# Side-chain changes in a minibinder against a PAS domain-containing protein

The surface that the binder covered was made of short helices, neighboring strands and loops, with charged and nonpolar side chains mixed together. It belonged to our target, a PAS domain-containing protein from Alphaproteobacteria, and the 84-residue minibinder lay against it with two helices. All the structures and binding outcomes here were computed rather than measured.

The target sequence: MSIGRAAARHKSIVLPPIDLDVTLACEAPEVQAGLAYWREKAAGRPMPLRSDVKPEEIARLLPHLCLFELRKTPAGVELFPRLAGAKFEEVFGPIHNKPLATVLAPEILERWRGGAAAVVELAAPLRLTGNVLHQDKTFIRFEIIMAPLSHDGSEIDMFFLVSHFEMEELSF

The starting binder: GKEEIREAIKEVEEAIDELTEINEPIMKVMSYFSFFVVYGDEVSEETKKKMRETIRELKPISTKLRSEIVKLYQILKKLREMLR

This is the structural model for those sequences.
Amino acid sequence: MSIGRAAARHKSIVLPPIDLDVTLACEAPEVQAGLAYWREKAAGRPMPLRSDVKPEEIARLLPHLCLFELRKTPAGVELFPRLAGAKFEEVFGPIHNKPLATVLAPEILERWRGGAAAVVELAAPLRLTGNVLHQDKTFIRFEIIMAPLSHDGSEIDMFFLVSHFEMEELSF
Amino acid sequence: GKEEIREAIKEVEEAIDELTEINEPIMKVMSYFSFFVVYGDEVSEETKKKMRETIRELKPISTKLRSEIVKLYQILKKLREMLR
Repeated sequence: MSIGRAAARHKSIVLPPIDLDVTLACEAPEVQAGLAYWREKAAGRPMPLRSDVKPEEIARLLPHLCLFELRKTPAGVELFPRLAGAKFEEVFGPIHNKPLATVLAPEILERWRGGAAAVVELAAPLRLTGNVLHQDKTFIRFEIIMAPLSHDGSEIDMFFLVSHFEMEELSF
Repeated sequence: GKEEIREAIKEVEEAIDELTEINEPIMKVMSYFSFFVVYGDEVSEETKKKMRETIRELKPISTKLRSEIVKLYQILKKLREMLR
């Protein structure tokens, strides 16, 4: 009869949320470099254009880089990795060109959607930290800068992510 | 005894580091070409085709290297347990 009350109160407690850091206290060198590059390309605008991102300027960062499209659907916001660097796919598997909803468990997806929603609301970069928790077999810690981009300068329609992962121990 | 196990741990850690270093430029090339395949409007389709072929050839090499690194981490875990 009233089972939904307990479930509603616990929707975010089963898994720890991604920690959102508005102070951008980036620690990993590649994450620091990613934020610095994003700021340089913004050049005083609210965010860079996707076309401002030049791969030859950041070749050493590309394995750590993801470009997610933000797609608005009747069901809500969908995250679509248009480009996923090899380091990122090492952790999450082949996610490029697949909606995250089709490759991540719902509880994992909800964490990432929360981060993306925060970036859109602030219209500013966020530093995300936490444990990956994907596949449950390995604890992998992450630090990721997630920053807004636009194809044409009119609205946020993409995210620029630069990631660092630390693998403490592997289980098979 | 335990001194030999500590030395083995160091050698396995070094092997992991070396394999990781070998895999880094492979991942860099795959990621660089992937960017141009997706967003390289100035890149010809003929060149994009060659880039896709290179990515396809490099991916199994990188996957194998990662697989061996994972096996070495499992060995490392066992060695560390011997010290407890």

At each step, a script changed the best design so far, and the variant was compared with that design.

## Step 1: M27D/S31E

We began on the binder's first helix. M27 rested against target A86 and K87, while S31 touched target L62 and P63 and hydrogen-bonded to the A86 backbone.

Set against the start, the M27D/S31E variant was predicted to be a far weaker binder, and it was dropped. It could not be placed reliably on the target. Glutamate may have been too long for the serine's space, although this step did not separate the changes.

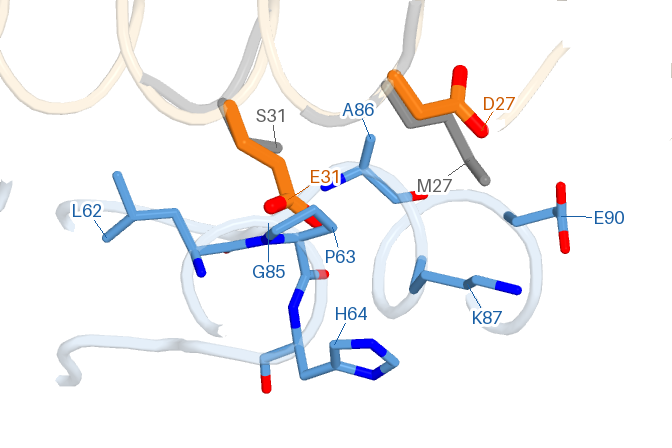
S31E and M27D overlaid on the earlier pose near target L62, P63, A86 and K87, with old side chains gray, new ones orange and target residues blue. Throughout, dashed lines are the polar contacts of just the one model drawn; the text follows the consensus of the predictions, so the two can differ.

## Step 2: Y32A/F35M

Farther along that helix, Y32 lay against target P55, A59 and L62, and F35 against target V53, P55, L62 and L83.

Carrying Y32A/F35M, the binder was expected to bind far worse than the start, which stayed in place. Again, no trustworthy pose emerged. Losing both rings probably left this nonpolar patch poorly covered.

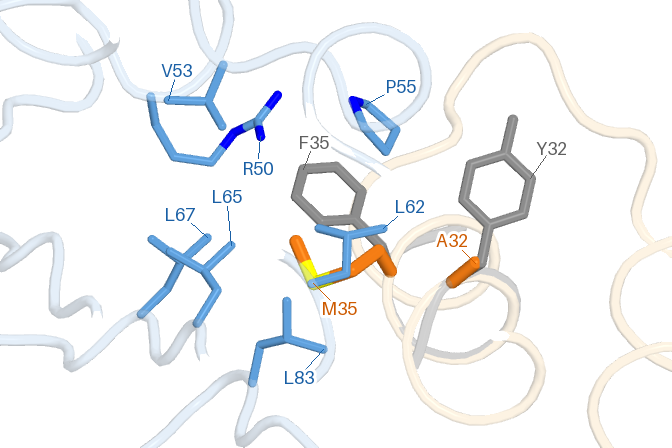
F35M and Y32A overlaid on the earlier pose near target V53, P55, L62 and L83.

## Step 3: M27D/R66F

Binder M27 sat against target A86 and K87, and R66, on the second helix, leaned on target E90.

In the predictions, M27D/R66F looked like a far better binder than the start, and it became the best design so far. D27 formed a salt bridge with target K87, despite the like charge of E90 nearby. F66 touched target E90 and M167, and binder S62 gained a hydrogen bond to E90. Either the charge pair or the added nonpolar contact could have helped. Since M27D was tolerated here, S31E became the likelier culprit in step 1.

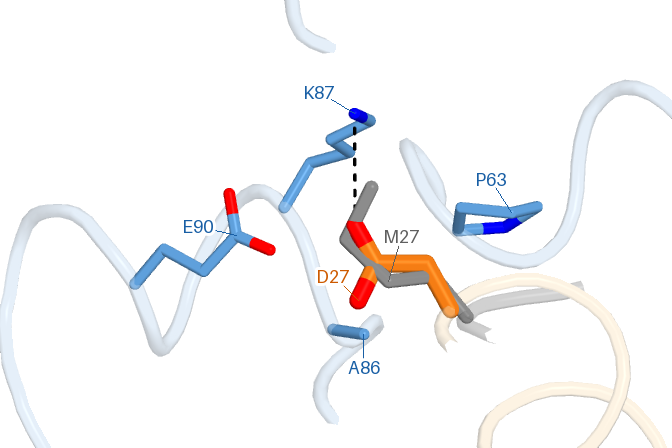
M27D beside target P63, A86, K87 and E90.

## Step 4: K28L/K77F

K28, on the binder's first helix, touched target P63. K77, on the second, now only grazed target F139 and L170.

Benchmarked against the best design so far, K28L/K77F ranked higher for predicted binding, and both changes were carried forward. L28 kept the P63 contact, while F77 spread across target F139, M167, E168 and E169. Binder R80 also reached E169, and binder R84 formed a salt bridge with it. Nonpolar side chains plausibly suited the target's proline, phenylalanine and methionine better than lysines did.

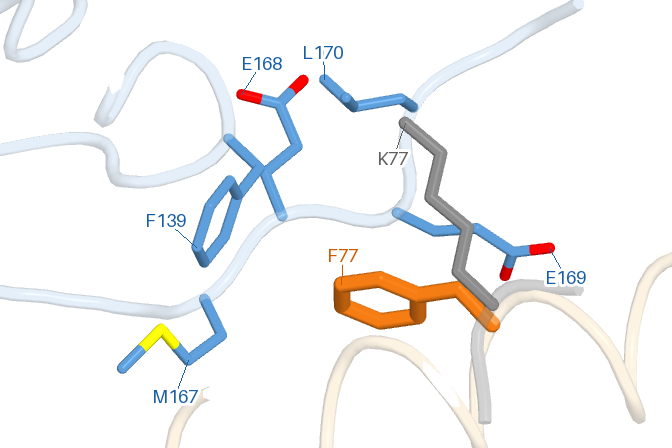
K77F among target F139, M167, E168, E169 and L170.

## Step 5: F36Y/E81N

Binder F36, on the first helix, rested on target P55. E81, on the second, had no lasting partner.

F36Y/E81N made computed binding about the same and was not kept. Y36 stayed on P55 and added a hydrogen bond to target E56, N81 remained unengaged, and binder D27 lost its packing against target K87. The new bond may have gained little over bonding to water.

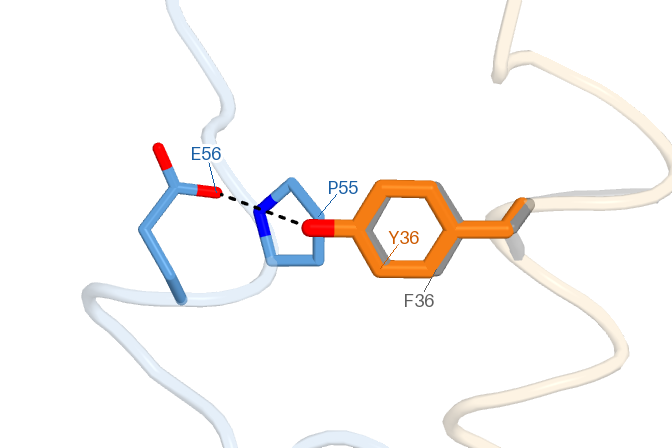
F36Y beside target P55 and E56.

## Step 6: Y39W/F77H

Y39, late in the binder's first helix, touched target R50, L67 and L83. Binder F77 covered target F139 and M167 through E169.

Set against the best design so far, Y39W/F77H was a far weaker binder in the modelling, and it was discarded. W39 added contacts with target R82 and M158, but H77 touched only target L170, and binder R80 left E169. The lost packing at 77 offered one explanation, though the bulkier tryptophan might also have fitted badly.

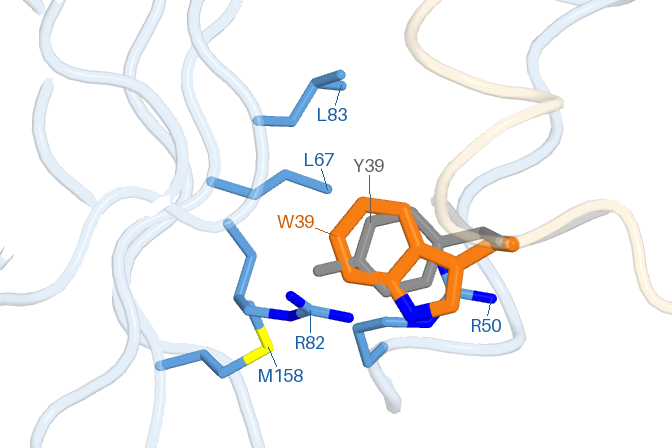
Y39W among target R50, L67, R82, L83 and M158.

## Step 7: Y73W/F77V

Binder Y73 touched target M167, one helical turn from F77 and its patch around target F139.

Carrying Y73W/F77V, the binder was predicted to bind much like the best design so far, which was retained. V77 kept only target E169, and binder F66 lost M167, but W73 now covered target F139, M167, E168 and E169. The larger ring at 73 seemed to have taken over the job of F77.

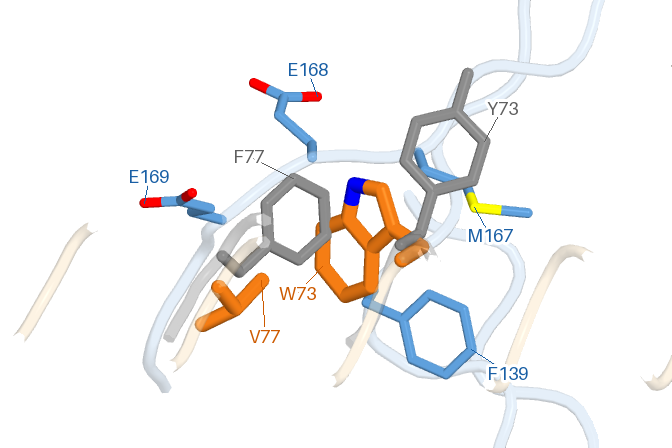
Y73W and F77V beside target F139, M167, E168 and E169.

## Step 8: D27Q/S62H

Binder D27 touched target A86 and paired with K87, while S62, on the second helix, hydrogen-bonded to target E90.

The modelled D27Q/S62H variant looked like a worse binder than the best design so far and was set aside. Both new residues hydrogen-bonded to E90, but the salt bridge from position 27 vanished, as did one between binder K59 and target E89. Those charge pairs were perhaps worth more than relief from the repulsion between D27 and E90.

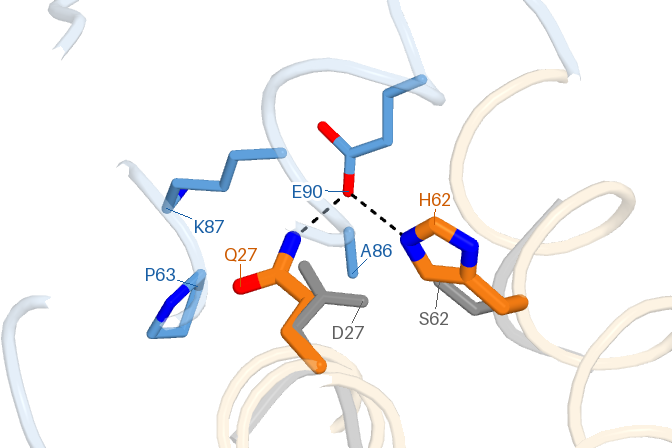
D27Q and S62H near target P63, A86, K87 and E90.

## Step 9: S31D/F35W

Binder S31 sat by target L62, P63 and the A86 backbone, and F35 lay among target V53, P55, L62 and L83.

Benchmarked against the best design so far, S31D/F35W ranked lower for computed binding and was dropped. D31 preserved the backbone hydrogen bond, and W35 reached farther, to target L65 and L67. Yet binder D27, F36 and S62 lost contacts with target K87, P55 and E90, respectively. Accommodating the added bulk and charge may have shifted the binder.

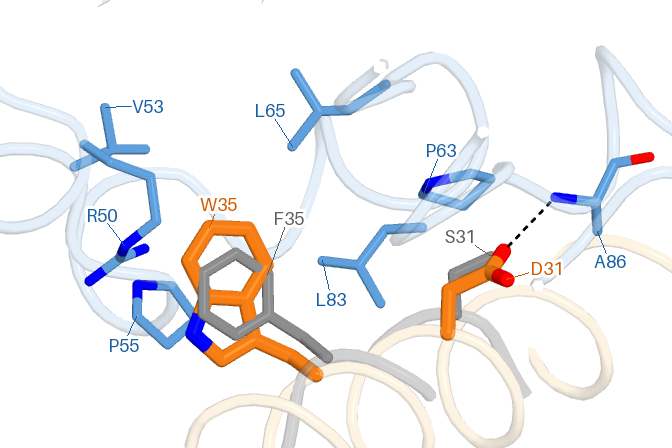
F35W and S31D near target V53, P55, P63, L65, L83 and A86.

## Step 10: M30Y/Y73F

M30, on the binder's first helix, just brushed target A86, and binder Y73 lay on target M167.

M30Y/Y73F made no clear difference to predicted binding and was not adopted. Y30 settled against A86 and hydrogen-bonded to target E89, while F73 kept M167. Binder F66 gained target V91, but D27 lost its packing against target K87, so gains and losses may have cancelled.

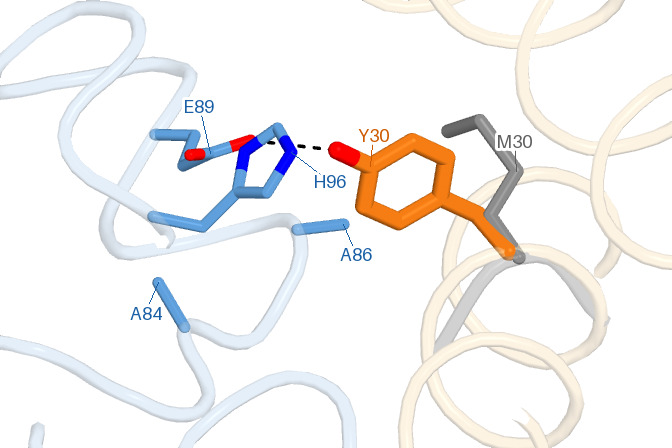
M30Y near target A84, A86, E89 and H96.

## Step 11: E24Q/F77H

E24, on the binder's first helix, formed a salt bridge with target K87. Binder F77 lay over target F139 and M167 through E169.

Set against the best design so far, E24Q/F77H was predicted to be a weaker binder and was left behind. Q24 held no consistent contact, H77 only skimmed target L170, and binder R84 lost its bridge to E169. Histidine again failed to cover the phenylalanine's patch, but either change could have contributed.

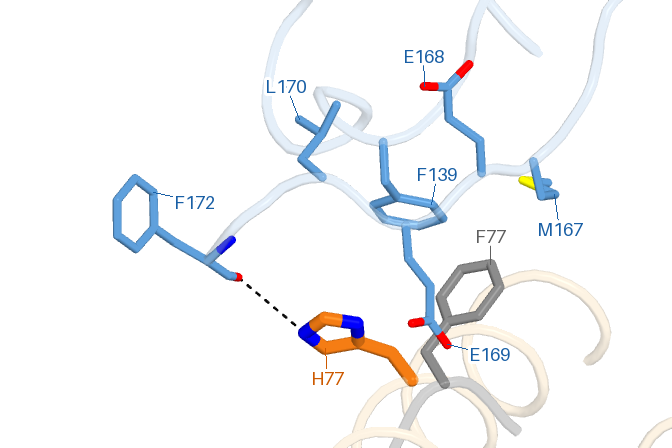
F77H near target F139, M167, E169 and L170.

## Step 12: Y73F/R80N

On the binder's second helix, Y73 touched target M167 and R80 touched target E169.

Carrying Y73F/R80N, the binder was expected to bind about as well as the best design so far, which stood. F73 held on to M167, while N80 scarcely reached E169. Apparently neither the tyrosine hydroxyl nor the long arginine contributed much.

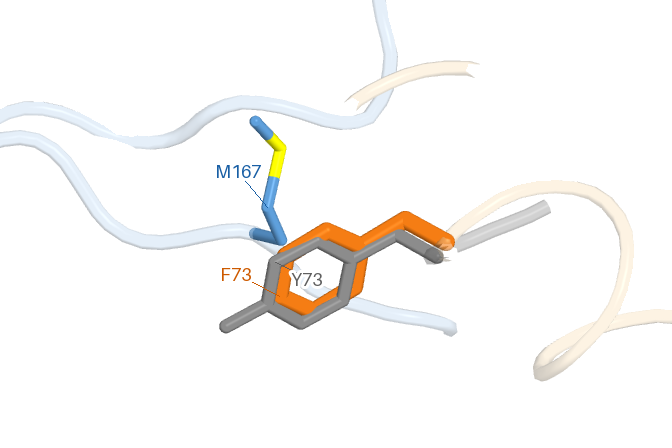
Y73F beside target M167.

## Step 13: R80Y/E81K

Near the binder's end, R80 leaned on target E169, while E81 had no regular contact.

In the computation, R80Y/E81K looked neither better nor worse than the best design so far, and it was not taken up. Both new side chains only grazed E169, suggesting that they were too peripheral to matter much.

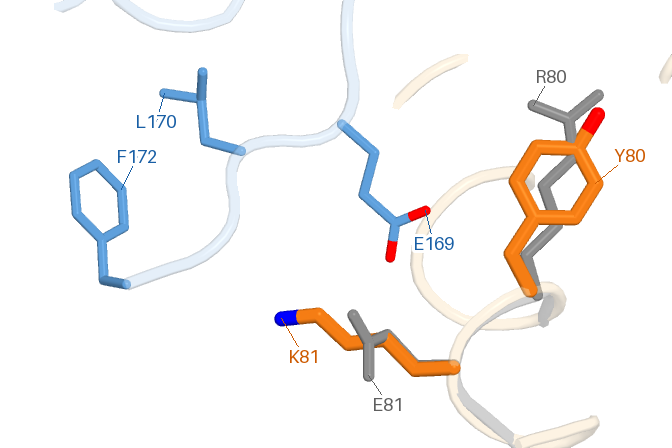
R80Y and E81K near target E169, L170 and F172.

## Step 14: Y39E/F77R

Binder Y39 lay against target R50, L67 and L83, and F77 against target F139 and M167 through E169.

Benchmarked against the best design so far, Y39E/F77R ranked lower for predicted binding and was rejected. E39 made a salt bridge with R50 but gave up the leucines, and R77 hardly met target F139 and L170. Binder Y73 gained contacts, while F35, F36 and F66 lost some. The new charge pair probably could not repay the lost aromatic packing.

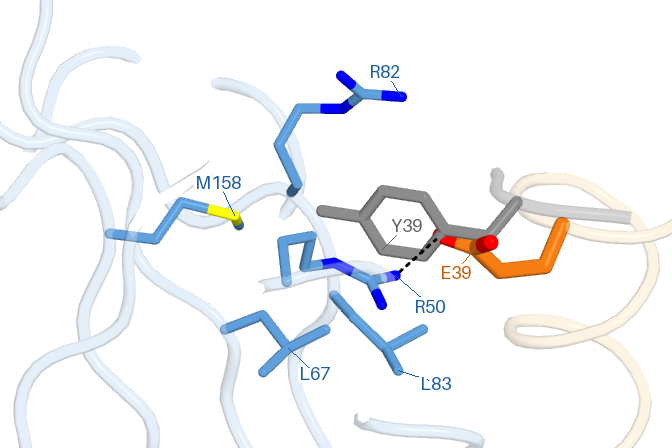
Y39E among target R50, L67, R82, L83 and M158.

## Step 15: F35E/V70A

Binder F35 occupied the patch of target V53, P55, L62 and L83. V70, on the second helix, touched target F139.

F35E/V70A made modelled binding far weaker, so neither change was kept. A70 still touched F139, but E35 lost V53 and came near the like charge of target E56. Placing a carboxylate among nonpolar residues was the likelier cause, although it was not tested alone.

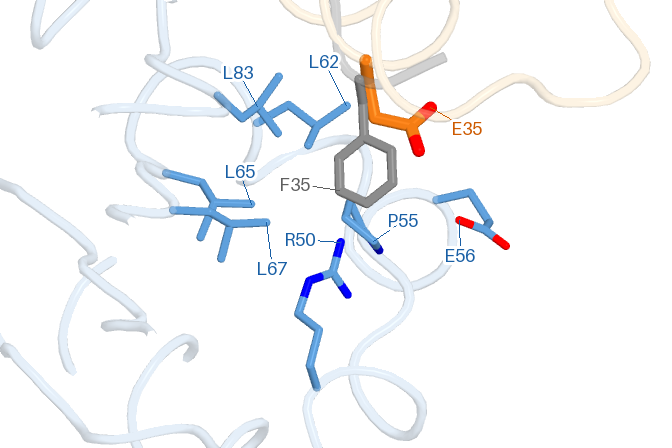
F35E near target P55, E56, L62 and L83.

## Step 16: Y32W/Y73I

Binder Y32 rested on target P55, A59 and L62, and Y73 on target M167.

Set against the best design so far, Y32W/Y73I was computed to be a weaker binder and was passed over. W32 kept those partners and added target E56, while I73 still touched M167. The contacts did not explain the decline.

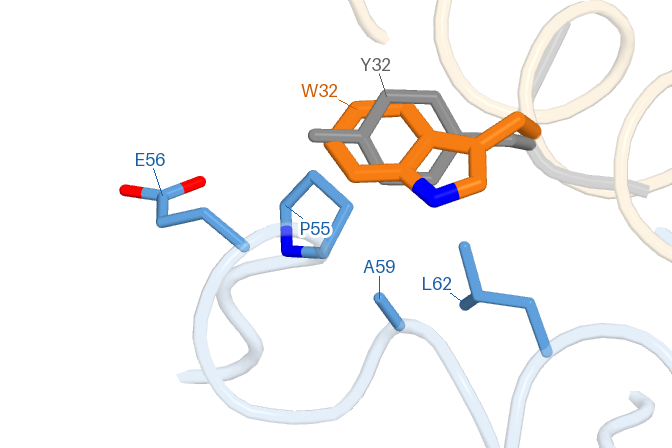
Y32W beside target P55, E56, A59 and L62.

## The final design: M27D/K28L/R66F/K77F

The best design overall came from step 4 and ranked far above the start for predicted binding.

Its sequence: GKEEIREAIKEVEEAIDELTEINEPIDLVMSYFSFFVVYGDEVSEETKKKMRETIRELKPISTKLFSEIVKLYQILFKLREMLR

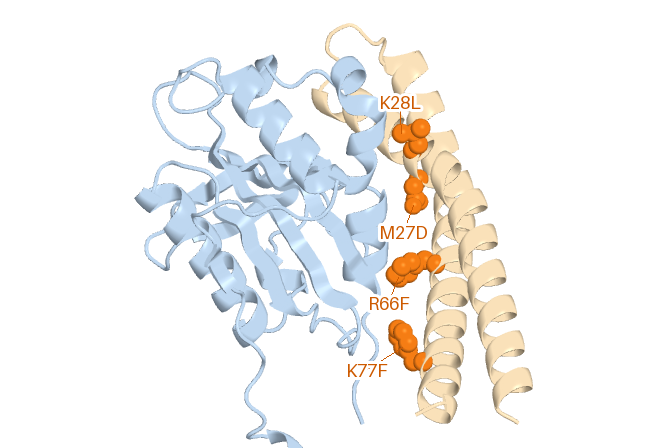
The final complex, with the target pale blue, the binder pale orange and the side chains of M27D/K28L/R66F/K77F as orange spheres.

So what did this target want? On the binder's first helix, the predictions favored aromatic Y32, F35 and Y39 over the target surface around P55, L62, L67 and L83. They also favored a small serine at 31 by the target's A86 backbone, acidic residues at 24 and 27 facing target K87, and leucine at 28 against target P63.

On the second helix, they favored phenylalanine at 66 and a large nonpolar ring over target F139 and M167, supplied by F77 or, about equally, by W73 with V77. Binder positions 80 and 81 were tolerant, and tyrosine or phenylalanine served at 36 and 73.

Because the changes came in pairs, these individual preferences remained inferences. With that caution, the predictions argued against acids at binder positions 31, 35 and 39, against histidine or arginine at 77, and against stripping out the first helix's rings. Variants with tryptophan at 32, 35 or 39 also ranked lower, even though the larger ring touched more of the target.